Interviewer: The target is a phage ABA sandwich domain-containing protein from Bacillaceae: MDKTEIIARRILGWKLNRWDRWYDPETKQFISVADFQPAHRLEHALMIVNRLKQTGYDYKVIENHHVCFNGICASGASLAEAITEAAYAIADNSQVADGWL

The starting nanobody, numbered sequentially, is: QVQLVESGGGVVQAGGSLRLSCAASGSPVSDYDNAWYRQAPGNVRRLVAAILRDDGAKNYEDSVRGRFTISRDNAENTVSLQMNSLKPEDTAIYYCNVIKNFTPSRGDEESWGQGTQVTVSS

Backbone model:
């Protein structure tokens, strides 16, 4: 399971169906797996930031594409990549079960 | 529904500066994440800068970090983009945007302005 999938499941709370589409229970929308690219698209990375802030994380952007969520920090070649790496560090330590439709 | 009107575009020499402004009506800009996007000819619209609701965190695409500054004036209900050290590759139509939640699909849950042209000559 790659970083993007782990983040989608454990941070965003999305569920995967058998046709390679994410389902977001909050918005009741389906999103193709190929369309969600948070390491490459800053707007997708900002979806992750919004979700983490809603759950109580304090988001900080530091020079050189270095970001922190409550002291869980990561760097990247871009801001989007840094956000994705920090979110992955949170998600990888999560105990949320992987959801399926 | 929030209405957005951009201004401040134009033609400028490389190395120059422009300040874009986005006037909002219908709702406070502070109720949304606020963003500037740009679209060069033949390309998809891409995020340039965002200022998040609540804490005002500023987020920039790598290609503009250090050169562009997004700001929000809640009293005037405006969002601005100060663009310094402009390059020919910054040439695009710039759009301001308000959104409750960012999404992989463009335009689905957003309000957009009409766009303002920025042209940077060599």
């Amino acid at each position: 399971m790659d970083k993007t999938e782990i983040i989608a499941r454990r941070i965003l709370g999305w569920k995967l169906n058998r046709w390679d589409r994410w389902y977001d229970p909050e918005t009741k929308q389906f999103i193709s797996v190929a369309d969600f690219q948070p390491a490459h698209r800053l707007e997708h990375a900002l979806m992750i930031v919004n979700r983490l802030k809603q759950t109580g994380y304090d988001y900080k952007v530091i020079e050189n594409h270095h970001v922190c969520f409550n002291g869980i920090c990561a760097s990247g070649a871009s801001l989007a990549e840094a956000i994705t790496e920090a979110a992955y560090a949170i998600a990888d330590n999560s105990q949320v079960a992987d959801g399926w439709l | 529904q929030v209405q957005l009107v951009e201004s401040g575009g134009g033609v400028v020499q490389a190395g120059g500066s422009l300040r874009l402004s986005c006037a909002a009506s219908g709702s406070p800009v502070s109720d949304y994440d606020n963003a500037w996007y740009r679209q060069a000819p033949g390309n998809v619209r891409r995020l340039v800068a965002a200022i998040l609701r609540d804490d005002g965190a500023k987020n920039y695409e790598d290609s503009v970090r250090g050169r562009f500054t997004i700001s929000r004036d809640n009293a005037e209900n405006t969002v601005s983009l100060q663009m310094n050290s402009l390059k020919p590759e910054d040439t695009a139509i710039y759009y301001c945007n308000v959104i409750k939640n960012f999404t992989p699909s463009r335009g689905d849950e957003e309000s957009w302005g009409q766009g303002t042209q920025v042209t940077v000559s060599s």

Designer: Every structure and binding outcome here is a prediction from modeled complexes, not a measurement.

Interviewer: Do the binder mutations valine 29 to leucine, isoleucine 99 to valine and proline 104 to arginine leave binding better or worse?

Designer: Far worse, by prediction, with no reliable placement on the target. Val29 in CDR1 and Ile99 in CDR3 make no lasting contact, but Pro104 rests against target Ile31, His44 and Met47. Arginine may suit that largely nonpolar patch poorly, though the mutations aren't separated.

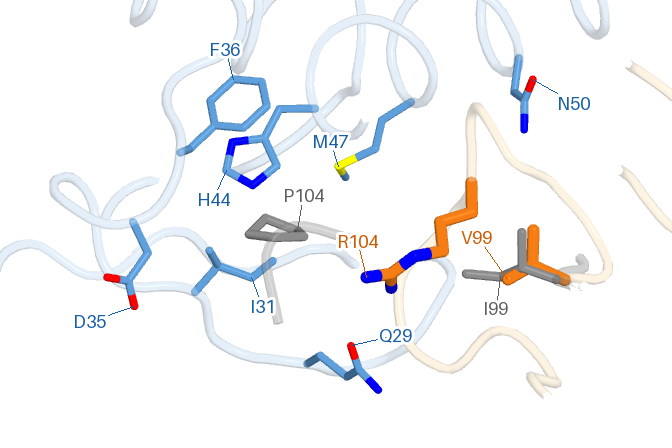
Proline 104 to arginine and isoleucine 99 to valine near target Ile31, His44 and Met47, with old side chains gray, new ones orange and target residues blue. The close-ups each come from a single predicted structure, whose polar contacts are dashed; the text counts only contacts that most of the models share.

Interviewer: What does asparagine 59 to phenylalanine do to the interaction?

Designer: It loosens the predicted interaction drastically, leaving no dependable pose. This CDR2 asparagine fits against target Leu46, Tyr59 and Leu79 and hydrogen-bonds to the tyrosine. Phenylalanine cannot make that bond and may be too bulky.

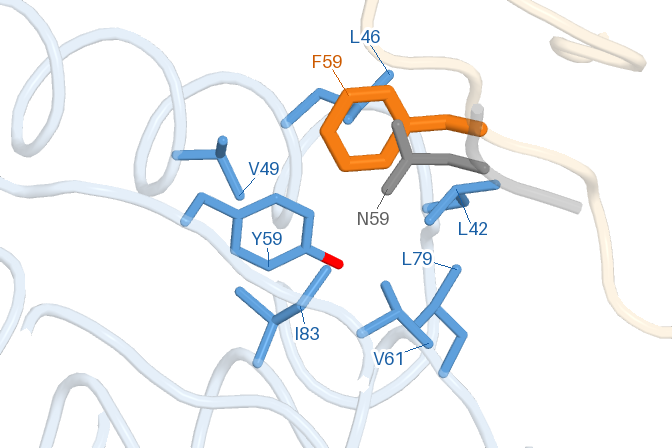
Asparagine 59 to phenylalanine beside target Leu46, Tyr59 and Leu79.

Interviewer: Would I regret ordering aspartate 55 to tryptophan?

Designer: Probably; modeled binding is much worse, with no convincing complex. Asp55 in CDR2 forms a salt bridge with target Lys53, which a neutral tryptophan cannot replace.

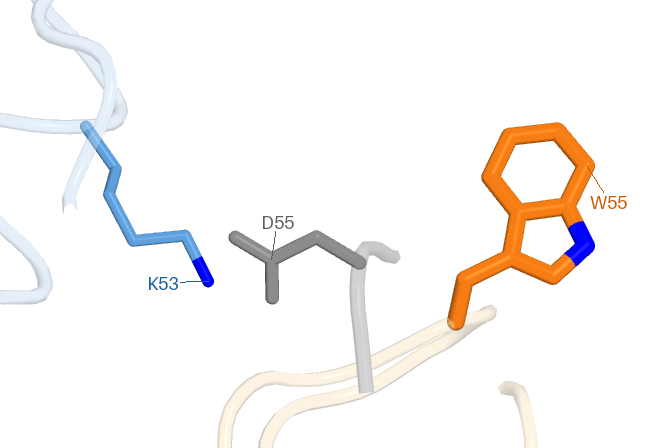
Aspartate 55 to tryptophan near target Lys53.

Interviewer: How do alanine 57 to isoleucine, isoleucine 99 to phenylalanine and threonine 103 to tryptophan affect affinity?

Designer: Predicted affinity increases, making this the working design. In CDR2, Ile57 keeps alanine's contact with target Tyr59 and adds Val61. In CDR3, Thr103 only grazes target Met47, whereas tryptophan lies against both Met47 and Ile31. Phe99 finds no steady partner, and Pro104 loses Met47. Burying more nonpolar surface plausibly helps, but no single mutation can take the credit.

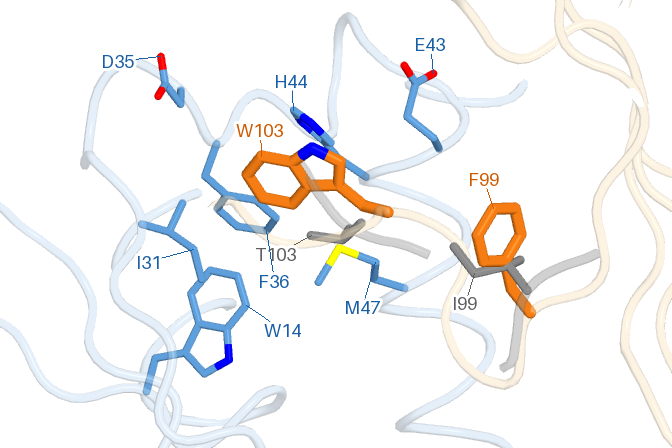
Threonine 103 to tryptophan and isoleucine 99 to phenylalanine, with target Ile31, His44 and Met47.

Interviewer: Is lysine 100 to glycine better or worse than the working design?

Designer: Better, in the prediction, and it carries forward. Lys100 hydrogen-bonds through its backbone to target Asn50; glycine just brushes Asn50 and Met47. However, binder Leu47 and Phe99 now reach target Leu46, and binder Phe102 moves from Leu46 to Thr27. Shedding the long, positive side chain may let CDR3 settle.

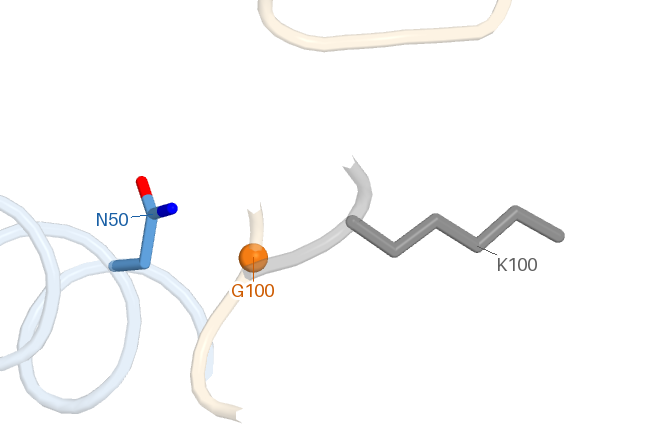
Lysine 100 to glycine beside target Asn50.

Interviewer: What happens to the interaction with aspartate 33 to serine, isoleucine 57 to leucine and phenylalanine 99 to leucine?

Designer: It loosens in the model. The leucines preserve contact with target Tyr59 and Leu46, respectively, but serine in CDR1 loses aspartate's hydrogen bond to target Asn50. Despite new contacts elsewhere, binder Phe102 leaves target Thr27, and binder Trp103 loses a backbone hydrogen bond to Gln29. The cause remains unresolved.

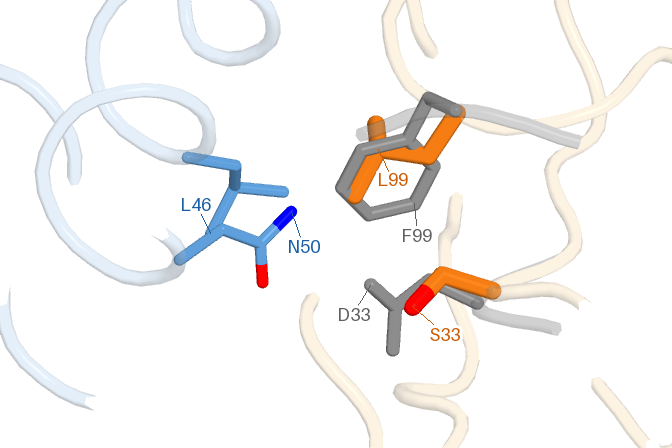
Phenylalanine 99 to leucine and aspartate 33 to serine, with target Leu46 and Asn50.

Interviewer: Is glycine 100 to arginine an order I'd regret?

Designer: Probably; predicted binding falls sharply. Arginine loses glycine's light contacts with target Met47 and Asn50, and the binder shifts, giving up contacts with target Arg41, Leu46 and Ser78. Like the lysine result, this suggests long, positive side chains fit poorly here.

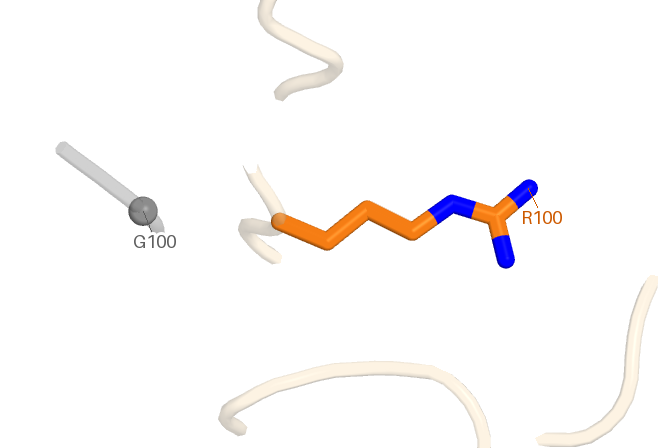
Glycine 100 to arginine, with no target residue close enough to draw.

Interviewer: Evaluate the effect of leucine 52 to glutamate on affinity.

Designer: Computed affinity drops steeply, and no trustworthy pose emerges. Leu52 in CDR2 leans on target Tyr59, and burying a charge against that ring is likely costly.

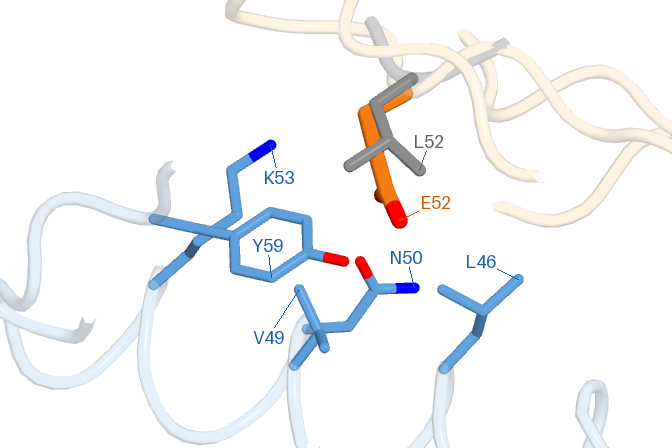
Leucine 52 to glutamate near target Lys53 and Tyr59.

Interviewer: Better or worse with alanine 50 to isoleucine, leucine 52 to proline and arginine 53 to glutamine?

Designer: Far worse, as modeled, with placement uncertain. Ala50 and Arg53 only skim target Leu46 and Lys53, respectively, while Leu52 covers target Tyr59. Isoleucine could crowd the interface, or proline could distort CDR2.

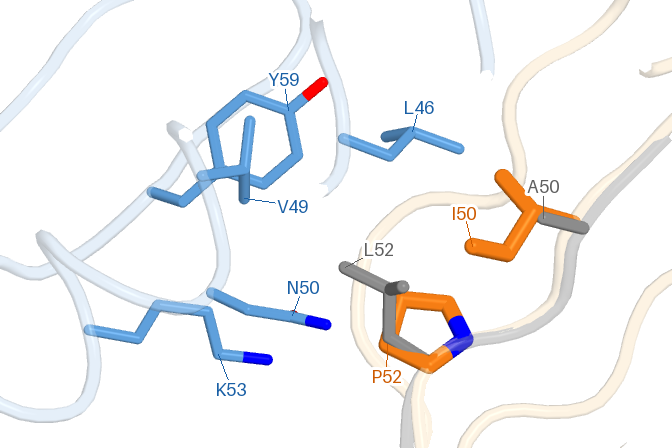
Leucine 52 to proline and alanine 50 to isoleucine near target Leu46 and Tyr59.

Interviewer: What do asparagine 59 to methionine, phenylalanine 99 to serine and asparagine 101 to glutamine do to the interaction?

Designer: They loosen it greatly in the prediction, which finds no credible pose. Binder Asn59 and Asn101 hydrogen-bond to target Tyr59 and Gln54, respectively, and Phe99 sits against target Leu46. Disturbing any of these could be responsible.

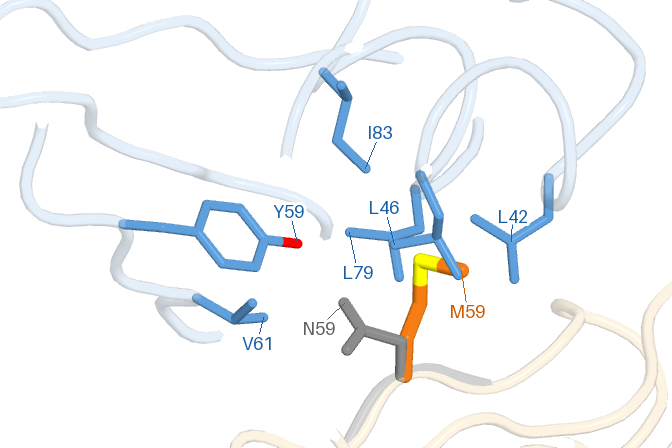
Asparagine 59 to methionine near target Leu46, Tyr59 and Leu79.

Interviewer: Would I regret isoleucine 57 to leucine, tryptophan 103 to serine and proline 104 to asparagine?

Designer: Probably; expected binding is much weaker. Leu57 still meets target Tyr59, and position 104 has no stable contact either way. In the working design, Trp103 nestles among target Trp14, Ile31, Asp35, Phe36, His44 and Met47, with a backbone hydrogen bond to Gln29. Serine keeps none of this, making it the likeliest cause.

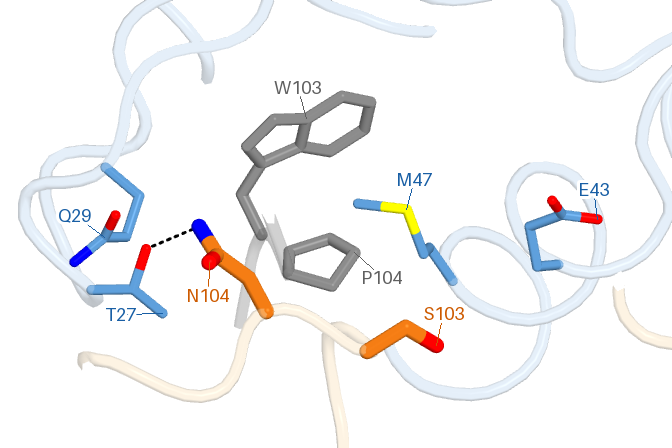
Tryptophan 103 to serine and proline 104 to asparagine, with target Gln29 and Met47.

Interviewer: How does affinity respond to aspartate 55 to phenylalanine, isoleucine 57 to leucine and tryptophan 103 to histidine?

Designer: Predicted affinity plunges, and no pose is dependable. Besides altering the side chain against target Tyr59, this variant removes the charge paired with target Lys53 and gives tryptophan's pocket a smaller, more polar ring. Either loss might suffice.

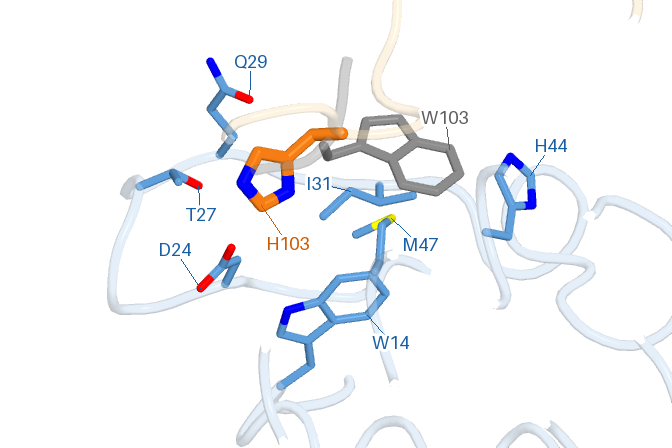
Tryptophan 103 to histidine near target Trp14, Ile31 and Met47.

Interviewer: Does aspartate 33 to glutamate leave binding better or worse?

Designer: Worse, the model says. Glutamate touches target Asn50 without aspartate's hydrogen bond, and binder Phe102 loses target Thr27. The charge is the same, so the extra length probably fits badly.

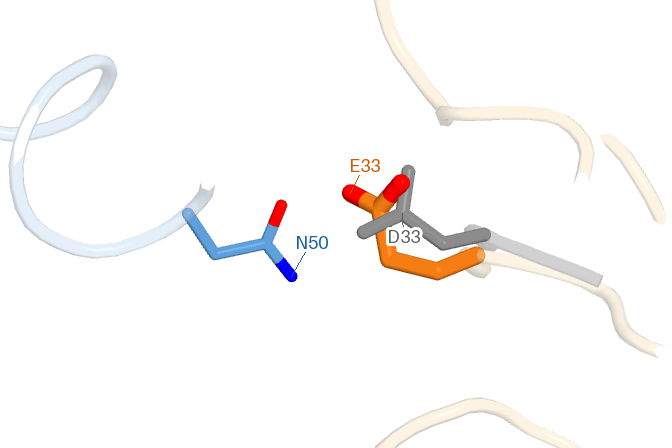
Aspartate 33 to glutamate beside target Asn50.

Interviewer: What becomes of the interaction with leucine 52 to glycine, phenylalanine 102 to valine and tryptophan 103 to alanine?

Designer: The modeled interaction loosens severely, with no reliable complex. These mutations shrink the side chains meeting target Tyr59, Thr27 and the pocket around Ile31, presumably removing too much packing together.

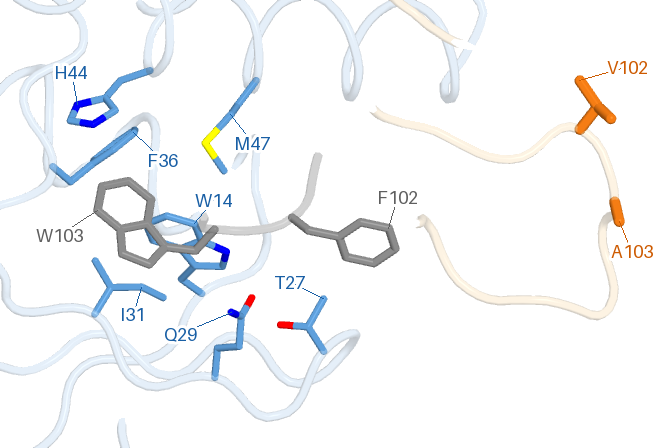
Tryptophan 103 to alanine and phenylalanine 102 to valine near target Thr27, Ile31 and Met47.

Interviewer: Would I regret phenylalanine 102 to leucine?

Designer: Not really; predicted binding is about unchanged. Leucine also rests on target Thr27, so an aromatic ring seems unnecessary. The working design keeps phenylalanine.

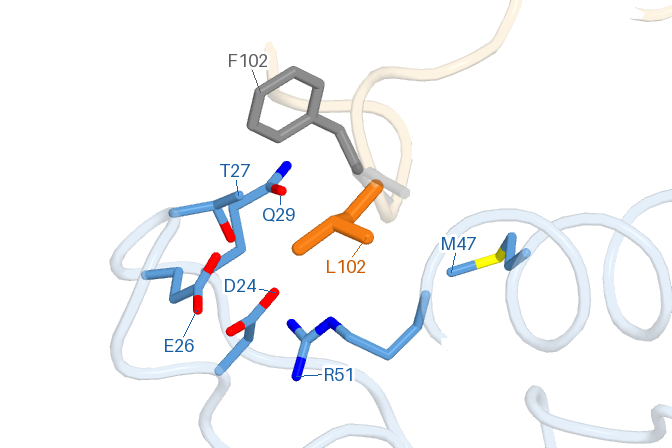
Phenylalanine 102 to leucine near target Glu26, Thr27 and Arg51.

Interviewer: Evaluate isoleucine 57 to valine for affinity.

Designer: There is no discernible effect on computed affinity. Valine retains target Tyr59 and touches Val61, while binder Arg45 loses a backbone hydrogen bond to target Arg41. Either branched side chain appears adequate, and isoleucine stays.

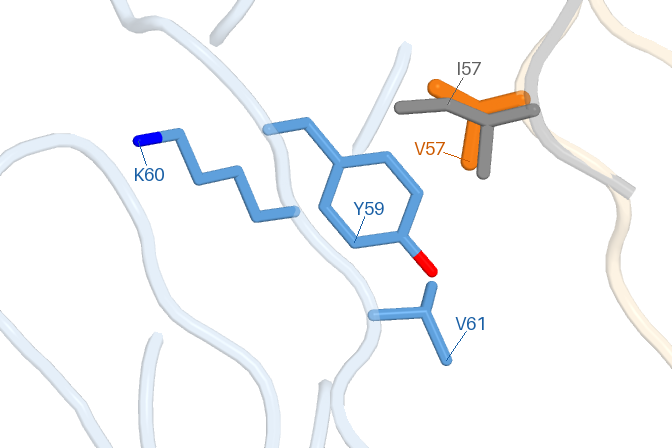
Isoleucine 57 to valine beside target Tyr59 and Val61.

Interviewer: Is aspartate 33 to asparagine better or worse?

Designer: Better, by prediction, so it joins the working design. The hydrogen bond to target Asn50 fades to a faint touch, while binder Asn59 gains packing against target Tyr59. Keeping aspartate's size without its charge may help, but the contacts don't clearly explain the gain.

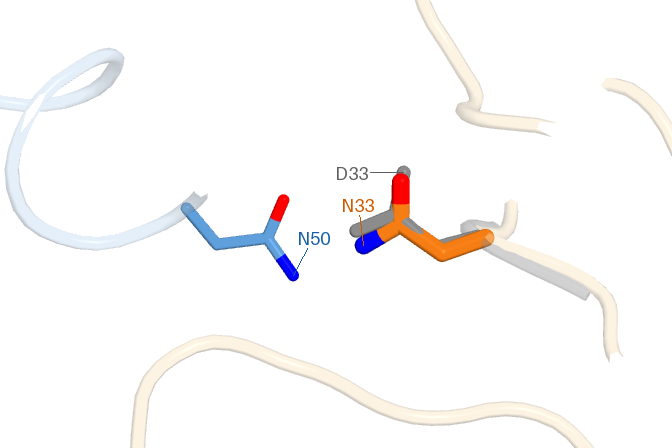
Aspartate 33 to asparagine beside target Asn50.

Interviewer: What does alanine 50 to aspartate do to the interaction?

Designer: It loosens the predicted interaction dramatically, leaving no convincing pose. Ala50 in CDR2 only grazes target Leu46, but a larger, charged group probably cannot sit comfortably beside that leucine.

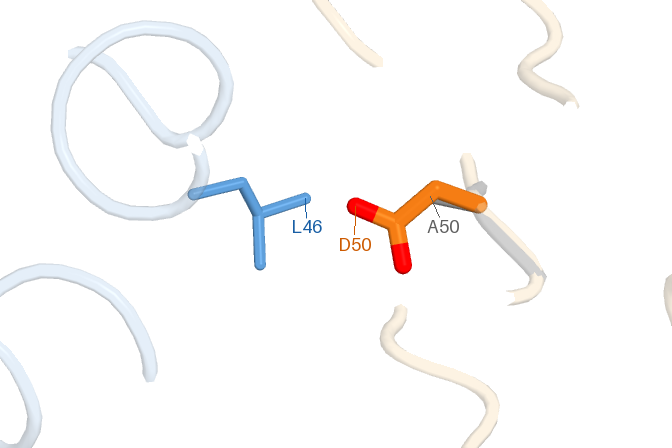
Alanine 50 to aspartate near target Leu46.

Interviewer: Which design comes out best overall?

Designer: The one with Asn33, Ile57, Phe99, Gly100 and Trp103, predicted to bind far better than the start, with a confidently modeled interface: QVQLVESGGGVVQAGGSLRLSCAASGSPVSDYNNAWYRQAPGNVRRLVAAILRDDGIKNYEDSVRGRFTISRDNAENTVSLQMNSLKPEDTAIYYCNVFGNFWPSRGDEESWGQGTQVTVSS

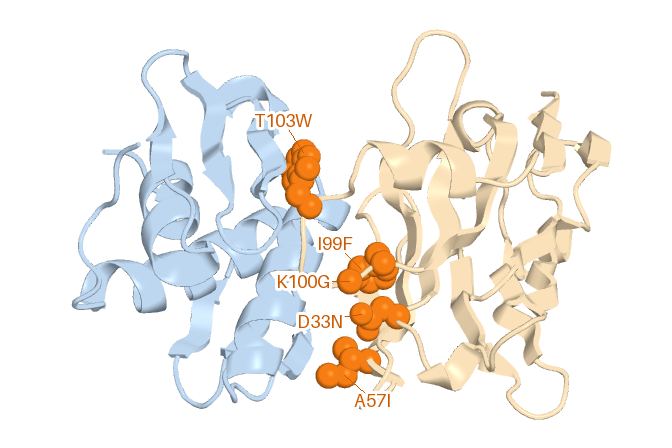
The final complex, with the target pale blue, the binder pale orange and the mutated side chains as orange spheres.

Interviewer: What does this target want from a binder?

Designer: The predictions favor nonpolar packing supported by well-placed polar groups. In the binder's CDR2, that means Leu52 and isoleucine or valine at 57 against target Tyr59, Asn59 hydrogen-bonding to that tyrosine, and Asp55 pairing with target Lys53. The framework contributes too, with binder Leu47 against target Leu42, Glu43 and Leu46, and binder Asp62 and Arg65 bonding to target His65.

In CDR3, they favor a large aromatic at 103 for the pocket around target Ile31 and Met47, though that position only ever changes alongside others. Glycine suits 100, phenylalanine or leucine suits 102, and in CDR1 asparagine beats aspartate and glutamate at 33. They disfavor negative charge at binder positions 50 and 52, long positive side chains at 100, bulky nonpolar replacements at 55 and 59, and shrinking Trp103.